Substitutions in a minibinder against a bacterial nucleotidyltransferase domain protein

A tryptophan sits in the middle of a largely helical site on the target, a bacterial polymerase beta nucleotidyltransferase domain-containing protein. The starting binder has 63 residues, and its three helices all reach this ring. The structures and outcomes described here come from computation, not from measurements of binding.

Target sequence: MIDIINRTLADFPEVRFCTLFGSAAQGRLTAHSDIDIAVAAQRKLTPEYKVRLSHTLSSALKREVDLVDLQEVSGLILEQALCKAVIVKNDDHELYARLLKRLWYNQSDMMPYVKQILEQRSSNWLQ

Starting binder: MLERLRQAKRRFVEKVDDPEALHELLMKYLRVKELIERYGAEGNEEVERAIEELIEALEEAAQ

In silico complex, binder last:
Amino acid sequence: MIDIINRTLADFPEVRFCTLFGSAAQGRLTAHSDIDIAVAAQRKLTPEYKVRLSHTLSSALKREVDLVDLQEVSGLILEQALCKAVIVKNDDHELYARLLKRLWYNQSDMMPYVKQILEQRSSNWLQ
Amino acid sequence: MLERLRQAKRRFVEKVDDPEALHELLMKYLRVKELIERYGAEGNEEVERAIEELIEALEEAAQ
């Protein structure tokens, strides 16, 4: 599967980063499952480029492909595609770092919960 | 300690360009988030240990 994706991406050189996520990444792929693929270029892909890429990947993999542009998404989809995923292609480490930083800024602040736990620990230490 | 964590978190993101370091710390952050959602913040030893690991990793990376 990964080799097929990379051979296909050779014809789409603007795609510098690619992950496989969802059921395929978790080893739960069935005969009827769609394949979730995330891609990134330096800029958002045009709708026409995404259609051509999705169709070409689907033809090569002989399955429906749900294609996600990482430049367009945030929240849970970005988290799944970067952190609960298999990296298929990573040709631009600066792009990857920028995507991860964007996900980091999208995370909710846990400071109230951390404060509560640390205050509870300080009380226990004093007893 | 909360100031220490807040400063380390800010300094890390501003200074680190290594995606593997970013990914590793993001995974620790998400693990803490998941444990808090599952058990709450109330005195759970696993949650407290995960927070300690996150704080230590953030401080180490911010050097």
């Amino acid at each position: 599967m990964i080799d097929i994706i990379n051979r296909t991406l050779a014809d789409f050189p603007e795609v510098r980063f690619c992950t496989l996520f969802g059921s395929a990444a978790q080893g739960r792929l069935t005969a009827h499952s769609d394949i979730d693929i995330a891609v990134a270029a330096q800029r958002k892909l045009t709708p026409e480029y995404k259609v051509r890429l999705s169709h070409t990947l689907s033809s090569a993999l002989k399955r429906e492909v749900d294609l996600v542009d990482l430049q367009e998404v945030s929240g849970l989809i970005l988290e799944q595609a970067l952190c609960k995923a298999v990296i298929v292609k990573n040709d631009d480490h600066e792009l990857y770092a920028r995507l991860l930083k964007r996900l980091w800024y999208n995370q909710s602040d846990m400071m109230p919960y951390v404060k509560q736990i640390l205050e509870q620990r300080s009380s226990n230490w004093l007893q | 300690m909360l100031e220490r964590l807040r400063q380390a978190k800010r300094r890390f993101v501003e200074k680190v360009d290594d995606p593997e370091a970013l990914h590793e710390l993001l995974m620790k952050y998400l693990r803490v988030k998941e444990l808090i959602e599952r058990y709450g913040a109330e005195g759970n030893e696993e949650v407290e240990r995960a927070i300690e690991e996150l704080i230590e990793a953030l401080e180490e990376a911010a050097q």

Each variant is made from, and compared with, the best design so far, called the parent sequence. Substitutions always refer to binder residues.

L25I, in helix 2, is predicted to be helpful. The leucine only grazes the target's W104, whereas isoleucine packs against it, perhaps because branching nearer the backbone puts hydrophobic bulk closer to the ring. This variant becomes the parent sequence.

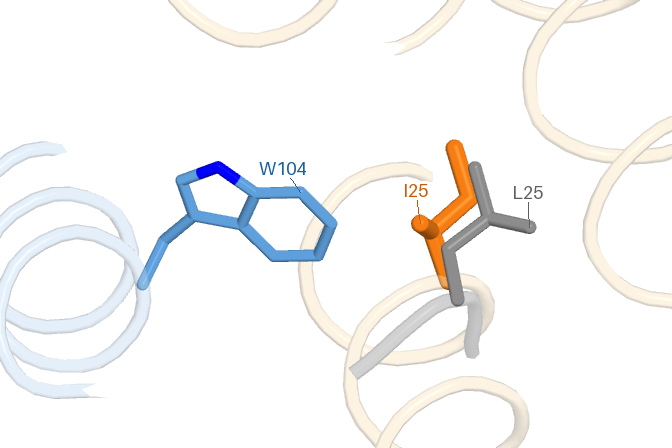
L25I beside the target's W104, with the old side chain in gray, the new one in orange and the target residue in blue. Only one of the repeated predictions is pictured each time, with dashes for its possible hydrogen bonds; the text counts only contacts that most of the models share.

A21V, also in helix 2, is predicted to be helpful and is carried forward. Neither alanine nor valine makes steady contact with the target, so the contacts do not explain the gain.

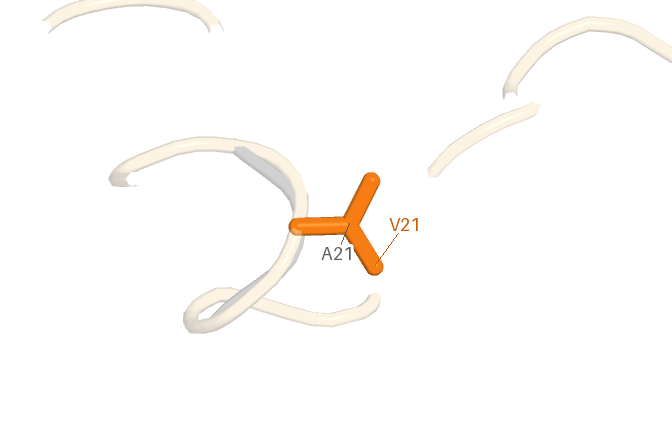
A21V, with no target residue close enough to draw.

L54M, in helix 3, is predicted to be harmless but brings no gain, and it is not kept. A glancing contact with the target's M110 gives way to an equally faint one with V114.

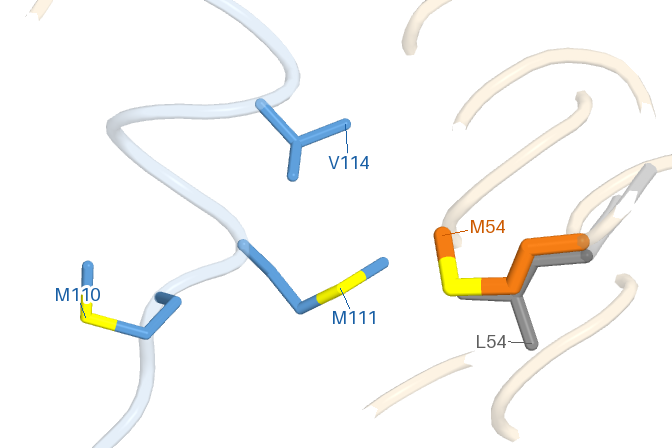
L54M with the target's M110, M111 and V114.

Q7R + A57E, in helices 1 and 3, is predicted to be very helpful, and both substitutions join the parent sequence. Neither position touches the target steadily, before or after. Elsewhere, binder L2 gains packing against target V114, binder K9 forms a hydrogen bond to the backbone of target Q107, and the backbone of binder L22 forms one to target W104. Binder M1 and A41 lose contact with target L118 and Q116, respectively. The pair may shift how the helices sit, but neither substitution can be credited alone.

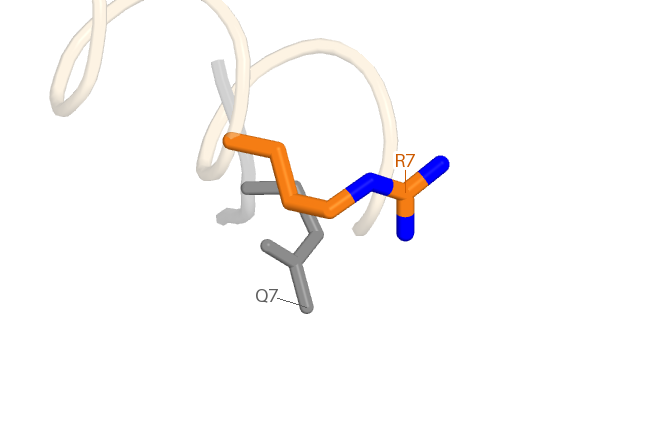
Q7R, with no target residue near enough to show.

For L22I, in helix 2, the predicted effect is very harmful. Isoleucine still lies against the target's A97, L100 and K101, but the backbone hydrogen bond to W104 disappears. Since the two side chains are isomers, shape seems to matter here beyond hydrophobicity.

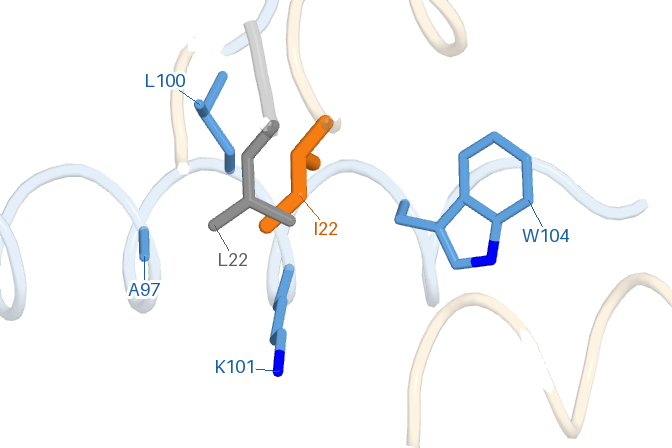
L22I with the target's A97, L100, K101 and W104.

L22A is also predicted to be very harmful. The binder can no longer be placed on the target with confidence, so there are no new contacts to read. Alanine is probably too small to fill the space leucine occupies against the target's A97, L100 and K101.

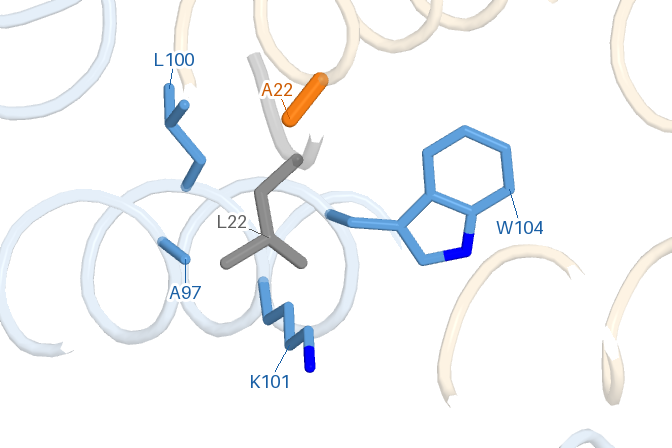
L22A with the target's A97, L100, K101 and W104.

L26N + Y29V, both in helix 2, is predicted to be very harmful. Asparagine forms hydrogen bonds with the target's Q107 and the backbone of L100 and still meets L103, but gives up leucine's packing against C83 and W104. Valine keeps tyrosine's target partners, W104, Q107 and M110, with a much smaller side chain. The new polar contacts apparently do not repay the lost nonpolar surface, though the two effects cannot be separated.

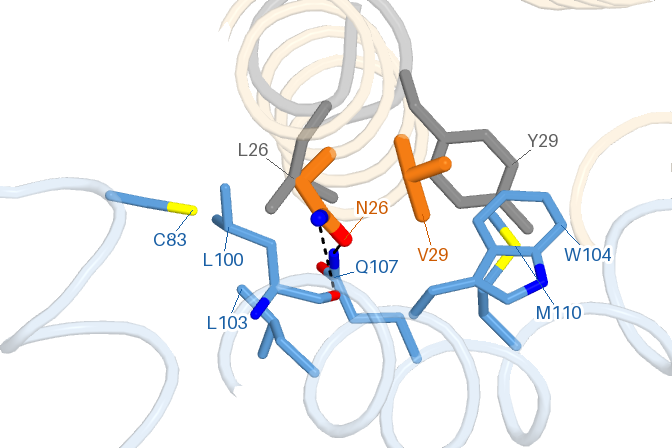
L26N + Y29V with the target's C83, L100, L103, W104, Q107 and M110.

The prediction for I51M, in helix 3, is harmless, and the parent sequence stays as it is. Isoleucine only brushes the target's V114 and methionine has no steady contact, so there seems little to lose.

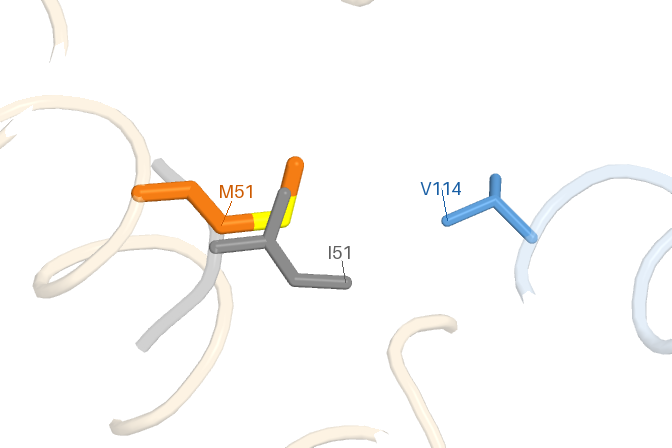
I51M beside the target's V114.

K9G, in helix 1, is predicted to be very harmful. Lysine lies against the target's W104 and hydrogen-bonds to the backbone of Q107, while glycine scarcely reaches the ring and loses that bond. The bond from binder L22 to target W104 goes too. Glycine's flexibility may also weaken the helix.

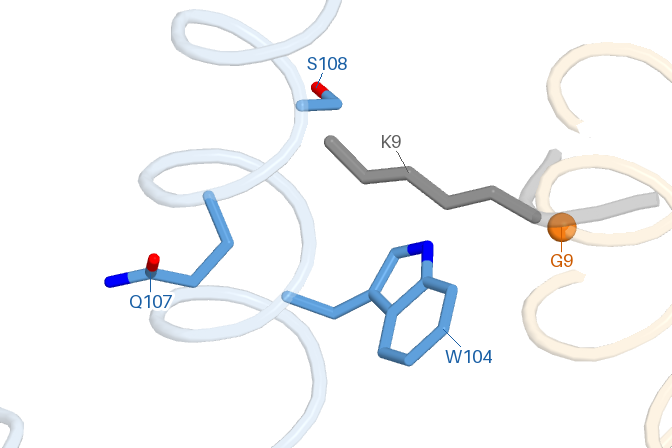
K9G with the target's W104, Q107 and S108.

L22F is predicted to be harmful. Phenylalanine packs against the target's L100, K101 and W104, but loses A97 and the backbone hydrogen bond. Binder I25 also comes away from target W104, suggesting that the larger ring fills the space at a cost to its neighbors.

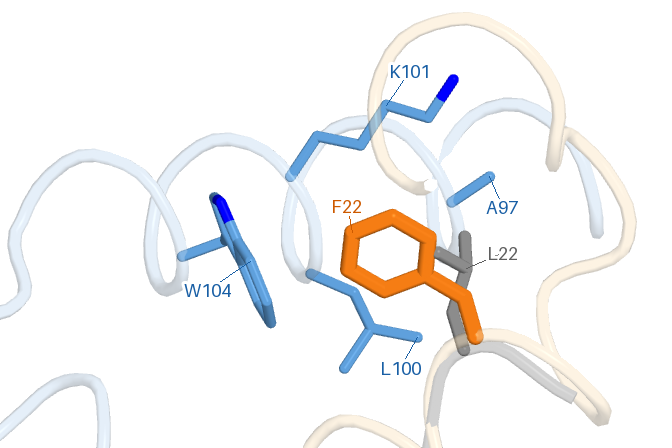
L22F with the target's A97, L100, K101 and W104.

Together in helix 1, K9T + F12W are predicted to be very harmful. Threonine still meets the target's W104 but makes no bond to the Q107 backbone. The parent's F12 also packs against target W104, whereas tryptophan there has no steady target contact. Either loss could contribute.

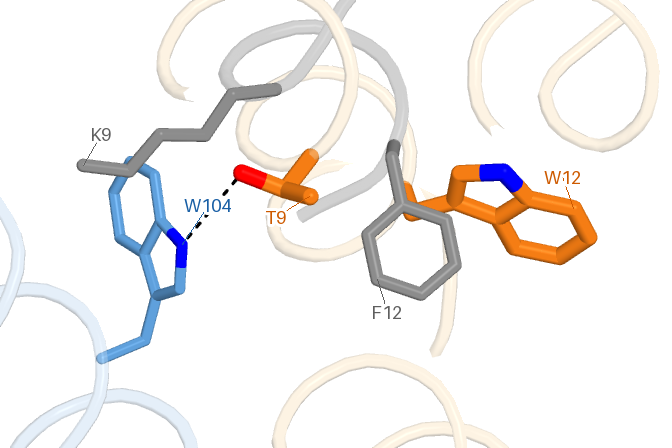
K9T + F12W beside the target's W104, with the old binder laid onto the new pose.

Y29M + E37W, in helix 2, is predicted to be very harmful. Methionine retains the target's W104 and Q107 but loses M110, and position 37 only skims target Y113 with either side chain. Binder L2 loses target M111 and V114, and binder K9 loses its hydrogen bond. Removing the tyrosine is a plausible cause, but it is not tested alone.

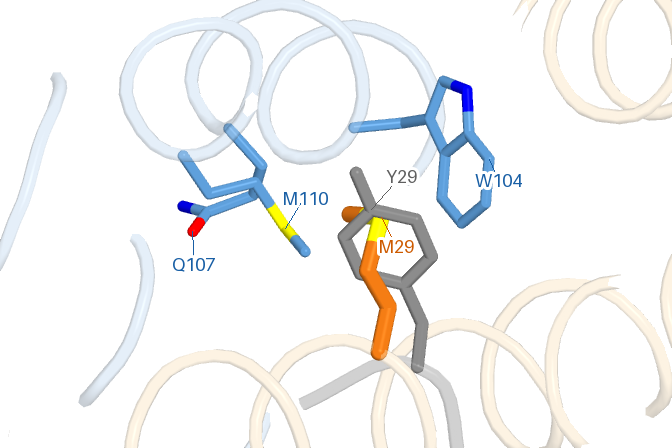
Y29M with the target's W104, Q107 and M110.

V13Y, in helix 1, is predicted to be very harmful. Tyrosine keeps valine's contacts with the target's K101, W104 and Y105, so the local contacts do not explain the drop. Hydrogen bonds are lost from binder L22 to target W104 and from binder H23 to the backbone of target L82, which suggests that the bulky ring displaces helix 2.

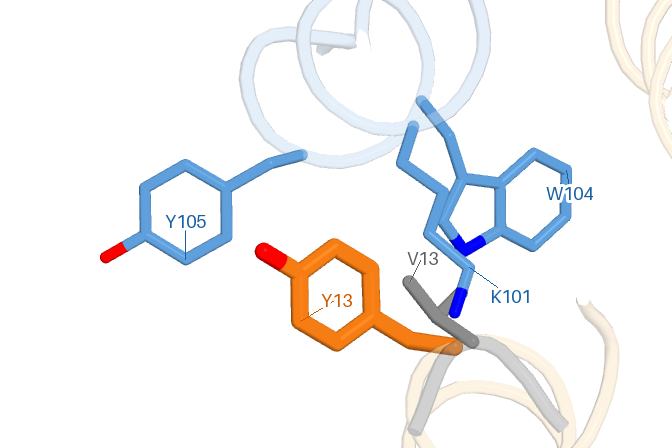
V13Y with the target's K101, W104 and Y105.

With L26Q + L30R, in helix 2, the predicted effect is very harmful. Glutamine hydrogen-bonds to the target's Q107 and keeps L103, but no longer packs against C83 or W104. Arginine gains a salt bridge to target E79, yet leaves C83 and approaches the like-charged K84. Polar side chains appear to be a poor trade for the leucines covering this patch.

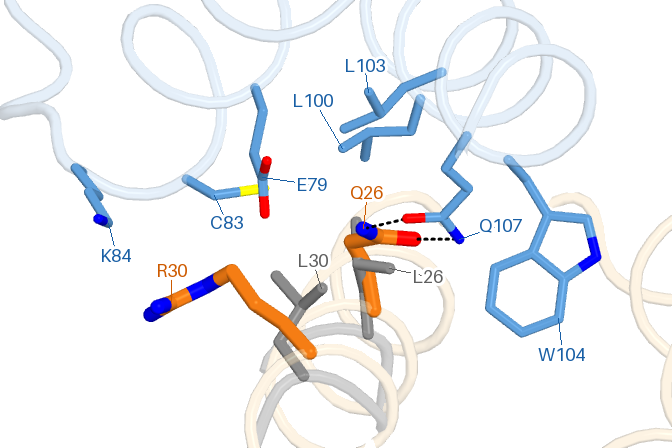
L26Q + L30R with the target's E79, C83, K84, L100, L103, W104 and Q107.

L22A + Y29F is predicted to be very harmful, and no reliable placement of the binder emerges. L22A does the same alone, so this variant says little about removing the tyrosine hydroxyl.

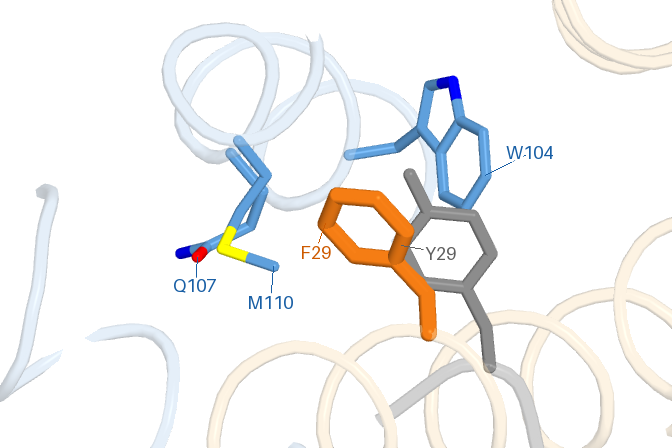
Y29F with the target's W104, Q107 and M110.

L5Y + Y29F, in helices 1 and 2, is predicted to be very harmful as well. Phenylalanine keeps the target's W104, Q107 and M110, while position 5 moves from target M110 to M111 and V114. Binder L2 loses target V114, and binder K9 loses its hydrogen bond. The new tyrosine may crowd helix 1, though a role for the missing hydroxyl at position 29 cannot be excluded.

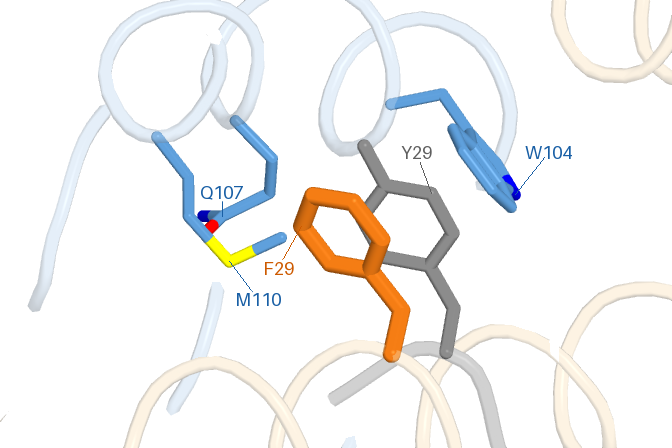
Y29F beside the target's W104, Q107 and M110.

V13F + M27T, in helices 1 and 2, is predicted to be very harmful. Phenylalanine retains valine's partners, but threonine hardly reaches the target's C83, where methionine packs. Binder K9 trades its bond to target Q107 for a salt bridge with D109, and binder L22 loses its bond to target W104. The result resembles V13Y and is consistent with crowding at position 13, although M27T may add to it.

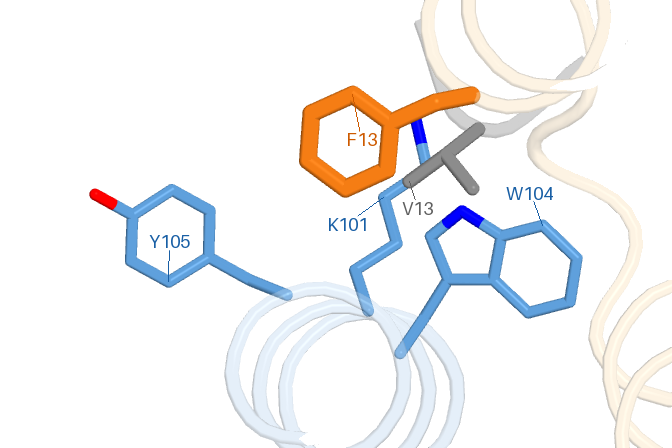
V13F with the target's K101, W104 and Y105.

L30F, in helix 2, is predicted to be harmless, without improving on the parent sequence, and is not kept. Phenylalanine holds the target's E79 and C83 and adds Q107, while binder H23 loses its bond to target L82. There seems to be room here for a larger hydrophobic side chain.

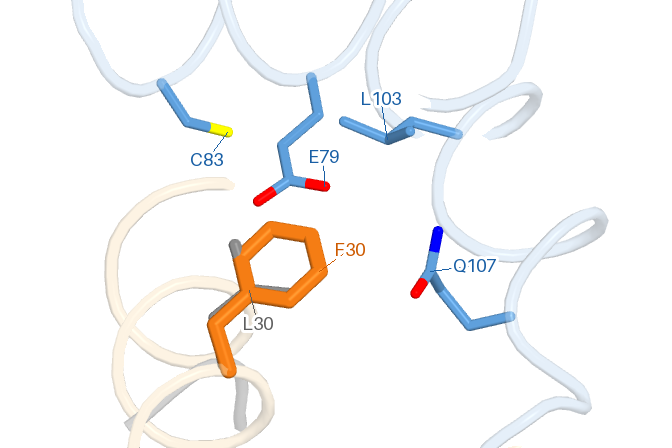
L30F with the target's E79, C83, L103 and Q107.

L26G is predicted to be very harmful. Glycine loses the target's C83 and L103 and keeps only a trace of contact with W104. It probably leaves a cavity in the middle of the interface and may loosen helix 2.

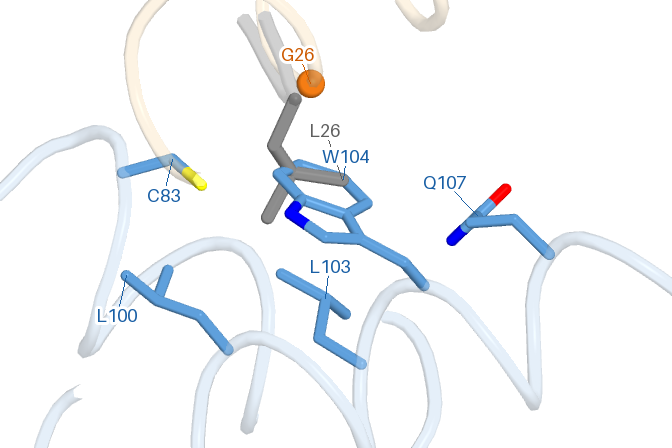
L26G with the target's C83, L100, L103, W104 and Q107.

The best design overall carries Q7R + A21V + L25I + A57E. It is predicted to be far better than the starting binder, and its interface is modelled with confidence.

Final binder: MLERLRRAKRRFVEKVDDPEVLHEILMKYLRVKELIERYGAEGNEEVERAIEELIEELEEAAQ

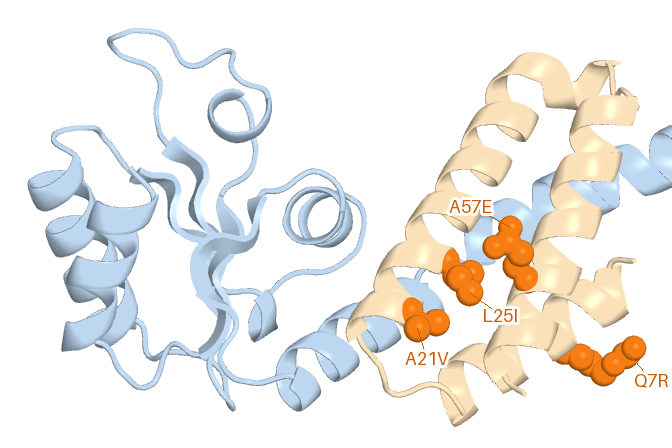
The final complex, with the target in pale blue, the binder in pale orange and the side chains that differ from the start as orange spheres.

The predictions favor a binder that surrounds the target's W104 with closely fitted side chains: K9, F12 and V13 from helix 1, I25, L26 and Y29 from helix 2, and L58 from helix 3. Among the residues tried, position 9 does best with lysine, which both lies along the ring and reaches the backbone of target Q107. Position 13 favors compact valine, and position 25 favors isoleucine over leucine. Leucine is preferred at 22, against target A97, L100 and K101, and at 26, against target C83, L103 and W104. Tyrosine is the safest choice at 29, although it is only ever replaced alongside another substitution. At the edges, binder D17 and E48 form modelled salt bridges with target K101 and R121.

The predictions disfavor short side chains at binder position 9, aromatic rings at 13, a change of size or branching at 22, and glycine or polar residues at 26, even when these add hydrogen bonds. Positions 30, 51 and 54 tolerate the hydrophobic replacements tried. Positions without steady target contact deserve attention too, since the predictions favor valine at 21 and the pairing of arginine at 7 with glutamate at 57.